Biochemist: The target is a 3-hydroxyacyl-CoA dehydrogenase family protein from Lactobacillaceae.

Target sequence: MLNTMLTPFLEDAAYLWGNDIVDAPTVDRTWMIGTGAPEGPFGIIDKVGLRTFYSIEQQRVADKPAYQPMLTKIKQMIDQQLLGIETGHGFYTYPDPAYLKPNFLS

Starting nanobody, numbered sequentially: QVQLQESGGGLVQPGGSLRLSCAASGLTFDIVALGWFRQAPGKEREFVAMISRRKSYTDYADSVKGRFTISRDNGKNTVYLQMDSLKPEDTAVYYCAAQKLGVFGRRLLLEFDSWGQGTQVTVSS

A model of the two together, with the target as the first chain:
Amino acid sequence: MLNTMLTPFLEDAAYLWGNDIVDAPTVDRTWMIGTGAPEGPFGIIDKVGLRTFYSIEQQRVADKPAYQPMLTKIKQMIDQQLLGIETGHGFYTYPDPAYLKPNFLS
Amino acid sequence: QVQLQESGGGLVQPGGSLRLSCAASGLTFDIVALGWFRQAPGKEREFVAMISRRKSYTDYADSVKGRFTISRDNGKNTVYLQMDSLKPEDTAVYYCAAQKLGVFGRRLLLEFDSWGQGTQVTVSS
């Protein structure tokens, strides 16, 4: 279950990616290097599930134009059956996603 | 870290043109935009122009709109500033700067935190 403190963090990451400011692996790498966390926000979205994240964000940003690009891109992934870990494919491919590879942080 | 190398400065008459270049090298994976700032003697450094690395959108200071054009190469690690219709007020040291993705607390942030050594542009009659 996605908690209230986690949602703004994932939303910030999705905003950057949705507006094509930064790609998803770069956001995750930066977060993991900067905090020591074992995964970044896009790895987390893959665990939560893209449908769940999409549903939550539709409610949160319905009237915010700056967030519509990320909703569109997530919907496109959902339509391609890229739902995250549950389908084996989301922002990464499972069970051996790129952020678990030895050289991801280098 | 990242290294930023400017070139193309010089002396030019009012109404003239110059083209500045900036090449980014080293650790560049977290650069999201490249841009130009300038600093005239006795004044604070001011924003001039920027261009995003991934999406081709740009921003300009009001004082240079219509006269300056920022662009980048296909590799996205070199940017150019075409300066036309130059005025004496444009005289300054021009600095290349990189906007990077970073972490502060539990937030992701964008900030200009890497700078070149600067290149002098002098516009005088």

Structural biologist: Every structure and outcome here is a computed prediction, not a measurement.

Biochemist: What does the first trial, Arg54Ile/Lys55Met/Gly102Gln, do?

Structural biologist: In CDR2, Arg54 forms salt bridges with target Asp20 and Asp23, and Lys55 rests on Asp20. Gly102 in CDR3 grazes target Thr30. With the substitutions, the modelled interaction gets stronger, giving a new parent sequence. Ile54 and Gln102 touch little or nothing, but Met55 lies along target residues 20 to 23, and binder Ser56 and Tyr57 gain hydrogen bonds to Asp20. A closer fit to this loop may outweigh the lost salt bridges.

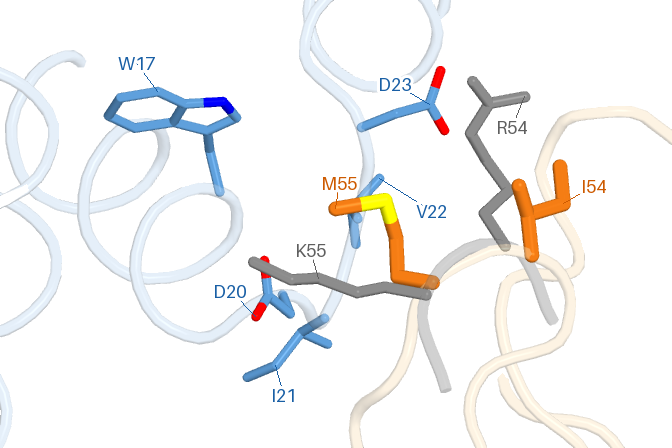
Lys55Met and Arg54Ile superposed near target Asp20 to Asp23, with old side chains gray, new ones orange and target residues blue. In every panel, a dashed line is a polar contact in that particular model; the text counts only contacts that most of the models share.

Biochemist: What about Ser56Gly/Arg107Phe/Leu110Ile?

Structural biologist: Ser56 hydrogen-bonds to target Asp20, while in CDR3 Arg107 pairs with target Asp12 and Leu110 contacts target Leu16. The variant is far inferior by the score, with no reliable pose. Removing two polar anchors could explain that, though no substitution is isolated.

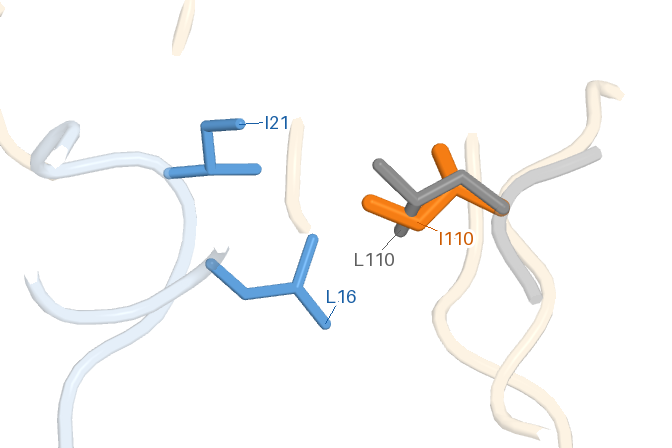
Leu110Ile beside target Leu16 and Ile21.

Biochemist: And Phe29Lys, in CDR1?

Structural biologist: Phe29 lies against target Arg29, Thr30 and Ile33. The modelled interaction becomes much stronger, and this is now the parent sequence. Lys29 hydrogen-bonds to the backbone of target Ser106, despite the like charge of target Arg29 nearby. Binder Ser52 also gains a hydrogen bond to the target's Ile21 backbone, so losing the ring may let the nanobody settle differently.

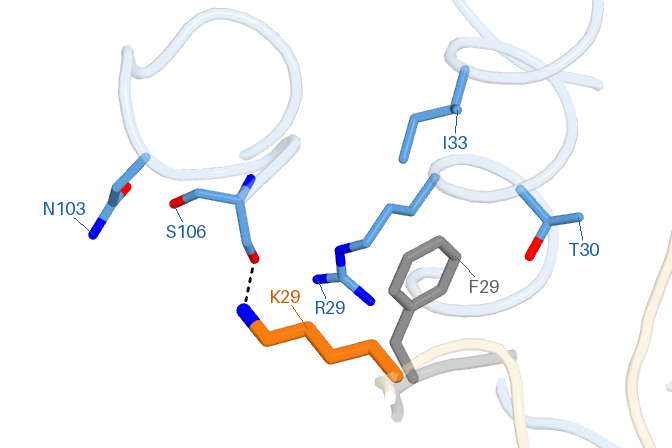
Phe29Lys near target Arg29, Thr30, Ile33 and Ser106.

Biochemist: How does Ala33Gly/Gln99Leu/Arg106Gly fare?

Structural biologist: Ala33 and Gln99 make no lasting target contact, and Arg106 only brushes target Phe9 and Trp31. The result is superior by the score and becomes the parent sequence. The new residues touch no more than the old, although binder Ser52 now nestles against target Ile21. The contacts leave the gain largely unexplained.

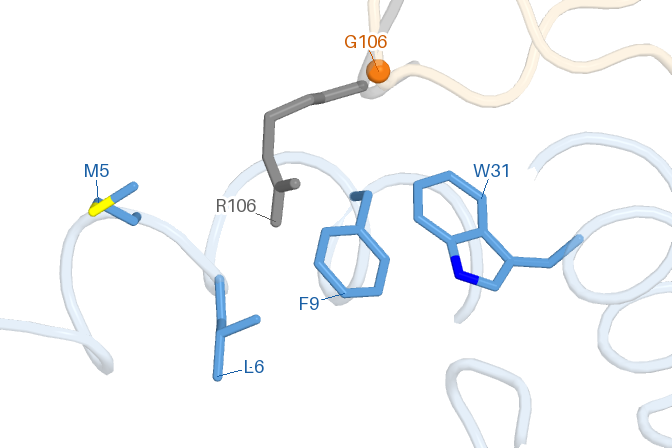
Arg106Gly near target Phe9 and Trp31.

Biochemist: Next is Ser52Arg/Leu101Val/Val103Thr.

Structural biologist: Ser52 holds target Ile21; in CDR3, Leu101 covers target Val27 and Thr30, and Val103 meets target Thr30, Trp31 and Gly34. The modelled interaction weakens sharply, so the parent sequence stays. The pose changes: Arg52 pairs with target Asp12, Val101 moves to target Leu16 and Ile21, and Thr103 to Val22. The new salt bridge apparently cannot replace the original fit.

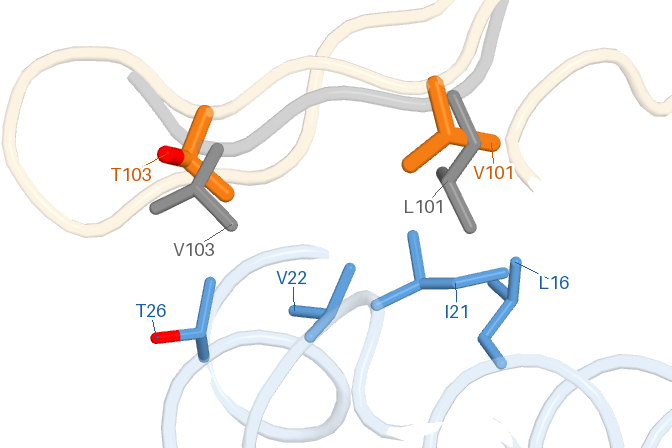
Leu101Val and Val103Thr superposed near target Leu16, Ile21 and Val22.

Biochemist: What happens with Leu108Gln?

Structural biologist: Leu108 sits among target Asp12, Ala13, Val27 and Trp31, its backbone hydrogen-bonded to Asp12. By the score, glutamine is far inferior, and no convincing pose emerges. A polar amide probably suits this mostly hydrophobic pocket poorly.

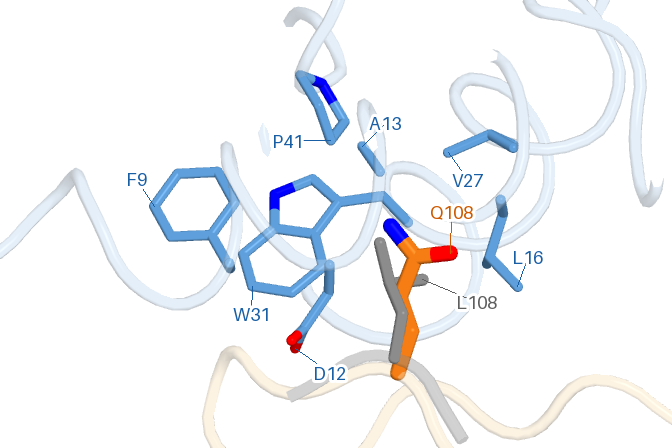
Leu108Gln superposed near target Asp12, Ala13, Val27 and Trp31.

Biochemist: And Met55Lys/Ser56Gly/Gln102Ser?

Structural biologist: Met55 spans target residues 20 to 23, Ser56 hydrogen-bonds to target Asp20, and Gln102 skims target Thr30. The modelled interaction gets weaker. Lys55 keeps only the two aspartates, Gly56 hardly reaches Asp20, and binder Tyr57 loses its backbone bond there. Ser102 still skims Thr30, so I suspect the CDR2 substitutions.

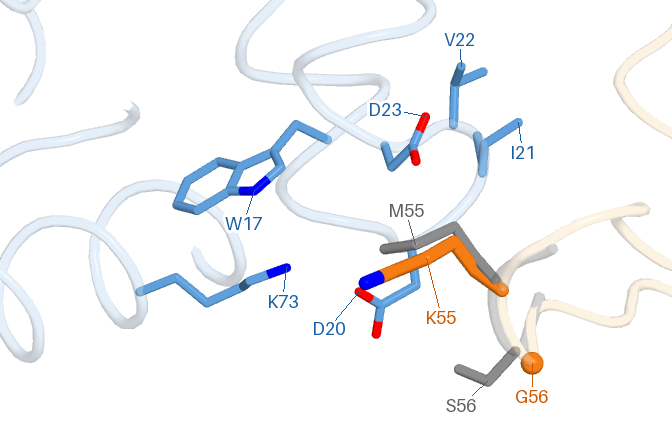
Met55Lys and Ser56Gly beside target Asp20 to Asp23.

Biochemist: What of Lys29Phe/Met55Lys/Tyr57Lys?

Structural biologist: Lys29 reaches target Arg29 and Ser106, Met55 lines the target's Asp20 loop, and Tyr57 bonds to Asp20 and leans on Ile21. This combination is inferior by the score. Phe29 resumes its earlier contacts, both new lysines touch only Asp20, and binder Ser56 loses a hydrogen bond. Positive charge seems a poor substitute for packing on this acidic loop, though the restored ring may also cost something.

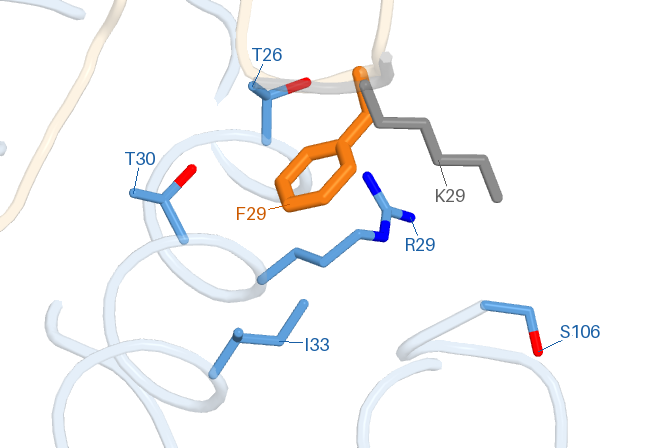
Lys29Phe near target Arg29, Thr30, Ile33 and Ser106.

Biochemist: What does Lys29Ser do alone?

Structural biologist: It removes the side chain that touches target Arg29 and bonds to target Ser106. The modelled interaction is essentially unchanged, and the parent sequence keeps lysine. Ser29 scarcely contacts the target, so the earlier gain probably owes more to losing phenylalanine than to lysine's hydrogen bond.

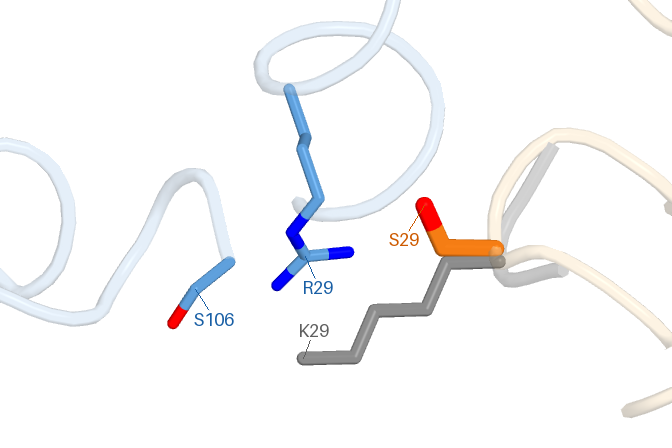
Lys29Ser near target Arg29 and Ser106.

Biochemist: How about Asp30Gln/Tyr57Lys/Leu101Ser?

Structural biologist: Binder Asp30 grazes target Thr30, Tyr57 holds target Asp20 and Ile21, and Leu101 covers target Val27 and Thr30. The modelled interaction gets much weaker. Gln30 remains peripheral, and Ser101 hydrogen-bonds to Thr30 but gives up Val27. Lys57 and binder Met55 both lose target Ile21. Hydrophobic contact shrinks at two sites, which likely outweighs the new bond.

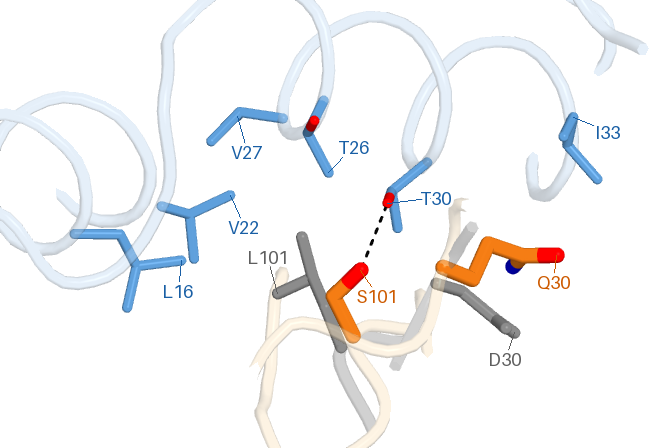
Leu101Ser and Asp30Gln near target Val27, Thr30 and Ile33.

Biochemist: And Ser56Glu/Tyr57His/Leu101Met?

Structural biologist: Ser56 and Tyr57 both hydrogen-bond to target Asp20, and Leu101 rests on target Val27 and Thr30. By the score, the variant is inferior. His57 keeps the backbone bond and adds one to target Asn19, while Met101 extends to target Val22 and Thr26. Glu56, however, loses serine's bonds and may be repelled by Asp20.

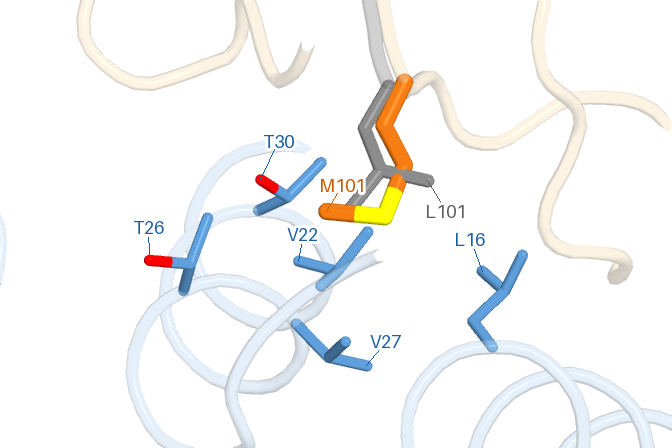
Leu101Met among target Val22, Thr26, Val27 and Thr30.

Biochemist: What about Tyr57Phe?

Structural biologist: Tyr57 pairs backbones with target Asp20 and lies against target Ile21. The two versions are about level by the score, so tyrosine stays. Phe57 preserves both contacts, suggesting the hydroxyl is dispensable.

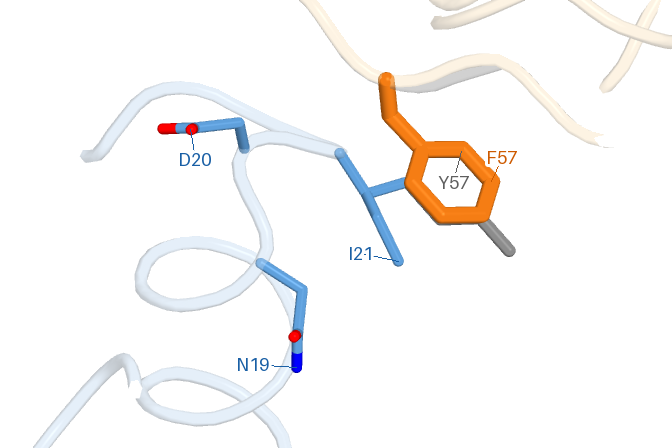
Tyr57Phe beside target Asn19, Asp20 and Ile21.

Biochemist: Then comes Lys29Ser/Gly106Phe/Leu108Gln.

Structural biologist: Lys29 bonds to target Ser106, binder Gly106 brushes target Phe9 and Trp31, and Leu108 fills the pocket beside Trp31. The modelled interaction is far weaker, without a dependable pose. Leu108Gln does that alone and could suffice here, leaving the effect of Phe106 unknown.

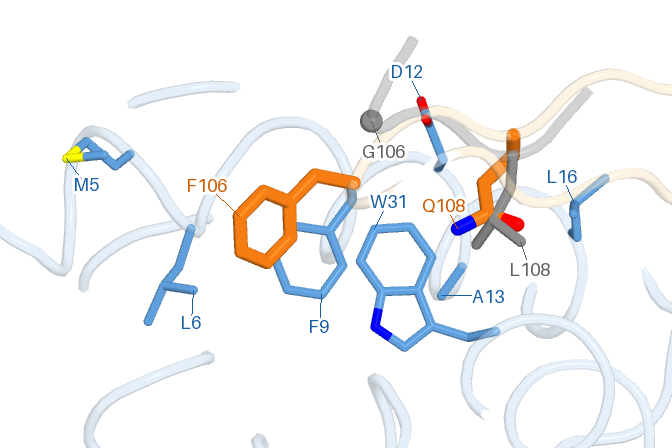
Leu108Gln and Gly106Phe superposed near target Phe9, Ala13 and Trp31.

Biochemist: What does Val32Leu do in CDR1?

Structural biologist: Val32 touches target Val22. Leucine proves far inferior by the score. It still meets Val22, but binder Ser52 loses its packing on target Ile21, Tyr57 its backbone bond to target Asp20, and Val103 its contact with target Gly34. The extra bulk may push the neighboring loops out of place.

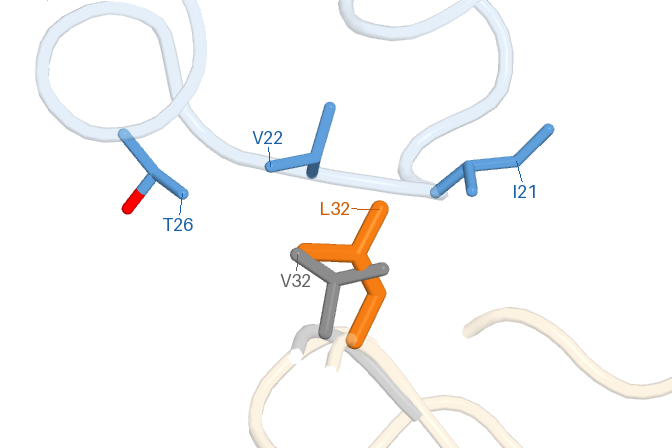
Val32Leu near target Ile21, Val22 and Thr26.

Biochemist: And Tyr57Thr?

Structural biologist: This replaces the ring lying on target Ile21, at the residue that pairs backbones with target Asp20. The modelled interaction weakens greatly. Thr57 hydrogen-bonds to the Asp20 backbone but misses Ile21, and binder Met55 loses target Ile21, Val22 and Asp23. The ring probably helps seat CDR2 as a whole.

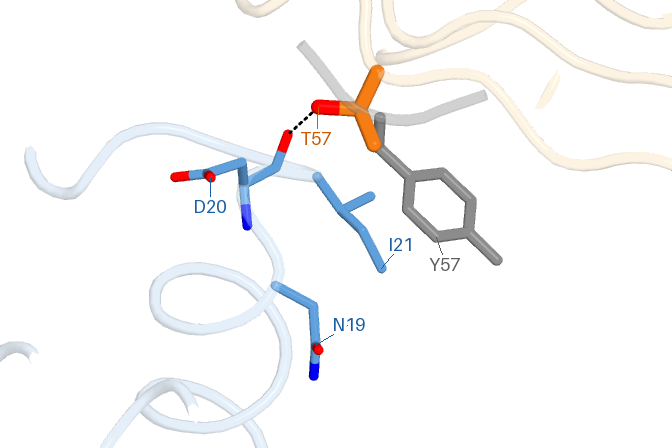
Tyr57Thr beside target Asn19, Asp20 and Ile21.

Biochemist: How does Val103Met fare?

Structural biologist: Val103 fits against target Thr30, Trp31 and Gly34. Methionine is inferior by the score. It keeps those partners, but binder Arg107 loses target Pro8, and Leu108 loses its backbone bond to target Asp12 while gaining Leu16. The longer side chain seems to shift CDR3.

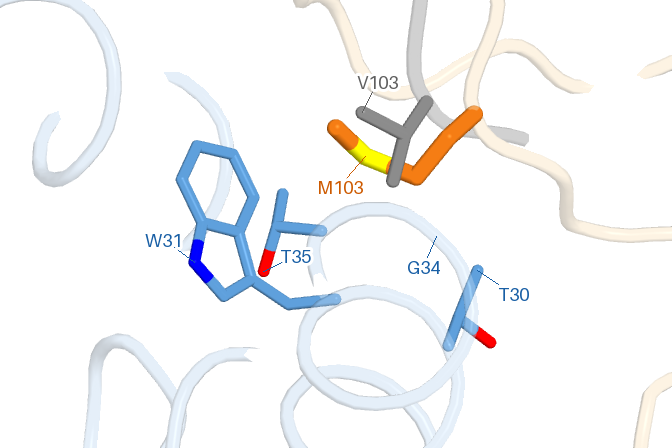
Val103Met near target Thr30, Trp31 and Gly34.

Biochemist: What about Lys29Asp/Tyr57Asn/Gln102Ser?

Structural biologist: Lys29 contacts target Arg29 and Ser106, Tyr57 holds target Asp20 and Ile21, and Gln102 skims target Thr30. The modelled interaction gets weaker. Asp29 forms no salt bridge with target Arg29, and Ser102 stays marginal. Asn57 keeps tyrosine's contacts and adds a bond to target Asn19, so the contacts offer no clear cause.

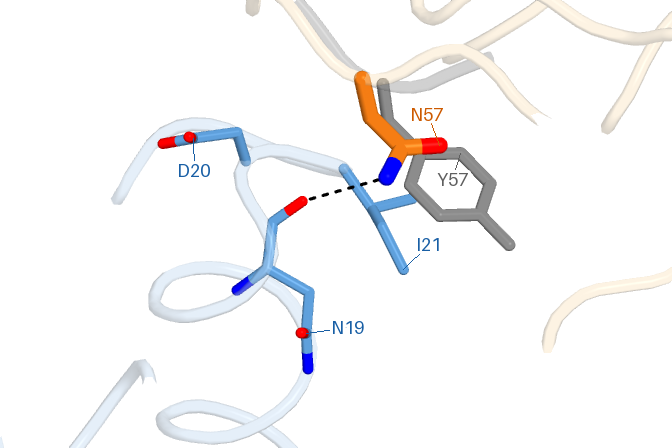
Tyr57Asn beside target Asn19, Asp20 and Ile21.

Biochemist: Which design comes out best overall?

Structural biologist: The parent sequence from the fourth trial, carrying Phe29Lys/Ala33Gly/Arg54Ile/Lys55Met/Gln99Leu/Gly102Gln/Arg106Gly. It is far superior to the start by the score, and its interface is predicted with confidence.

Its sequence is: QVQLQESGGGLVQPGGSLRLSCAASGLTKDIVGLGWFRQAPGKEREFVAMISRIMSYTDYADSVKGRFTISRDNGKNTVYLQMDSLKPEDTAVYYCAALKLQVFGGRLLLEFDSWGQGTQVTVSS

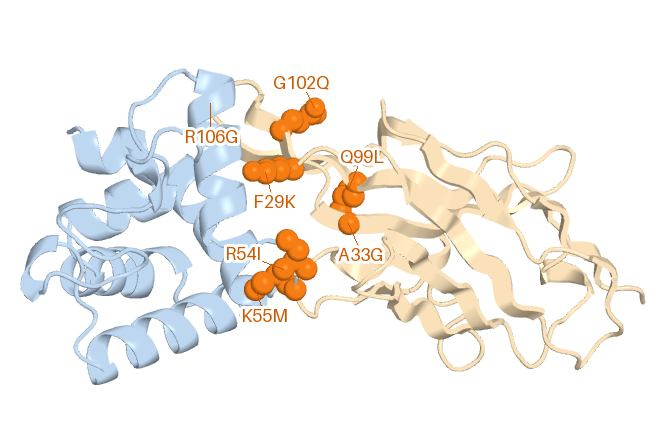
The final complex, with the target pale blue, the binder pale orange and side chains that differ from the start as orange spheres.

Biochemist: So what does this target want from a binder?

Structural biologist: The predictions favor a close fit at two places. Along the target's Asp20 to Asp23 loop, they favor binder Met55 for packing, small hydrogen-bonding serines at 52 and 56, an aromatic ring at 57 and a compact valine at 32. On the target's helices, they favor hydrophobic Leu108 beside Ala13, Val27 and Trp31, with Val103 and Leu101 around Thr30. Binder Arg107 pairs with target Asp12 and Leu110 covers target Leu16, though neither is tested alone, and nor are 52, 55, 56 or 101. Binder position 29 accepts lysine or serine.

They argue against phenylalanine at 29, extra bulk at 32 or 103, threonine at 57 and polar glutamine at 108. More tentatively, they disfavor trading hydrophobic packing on the acidic loop for positive charge.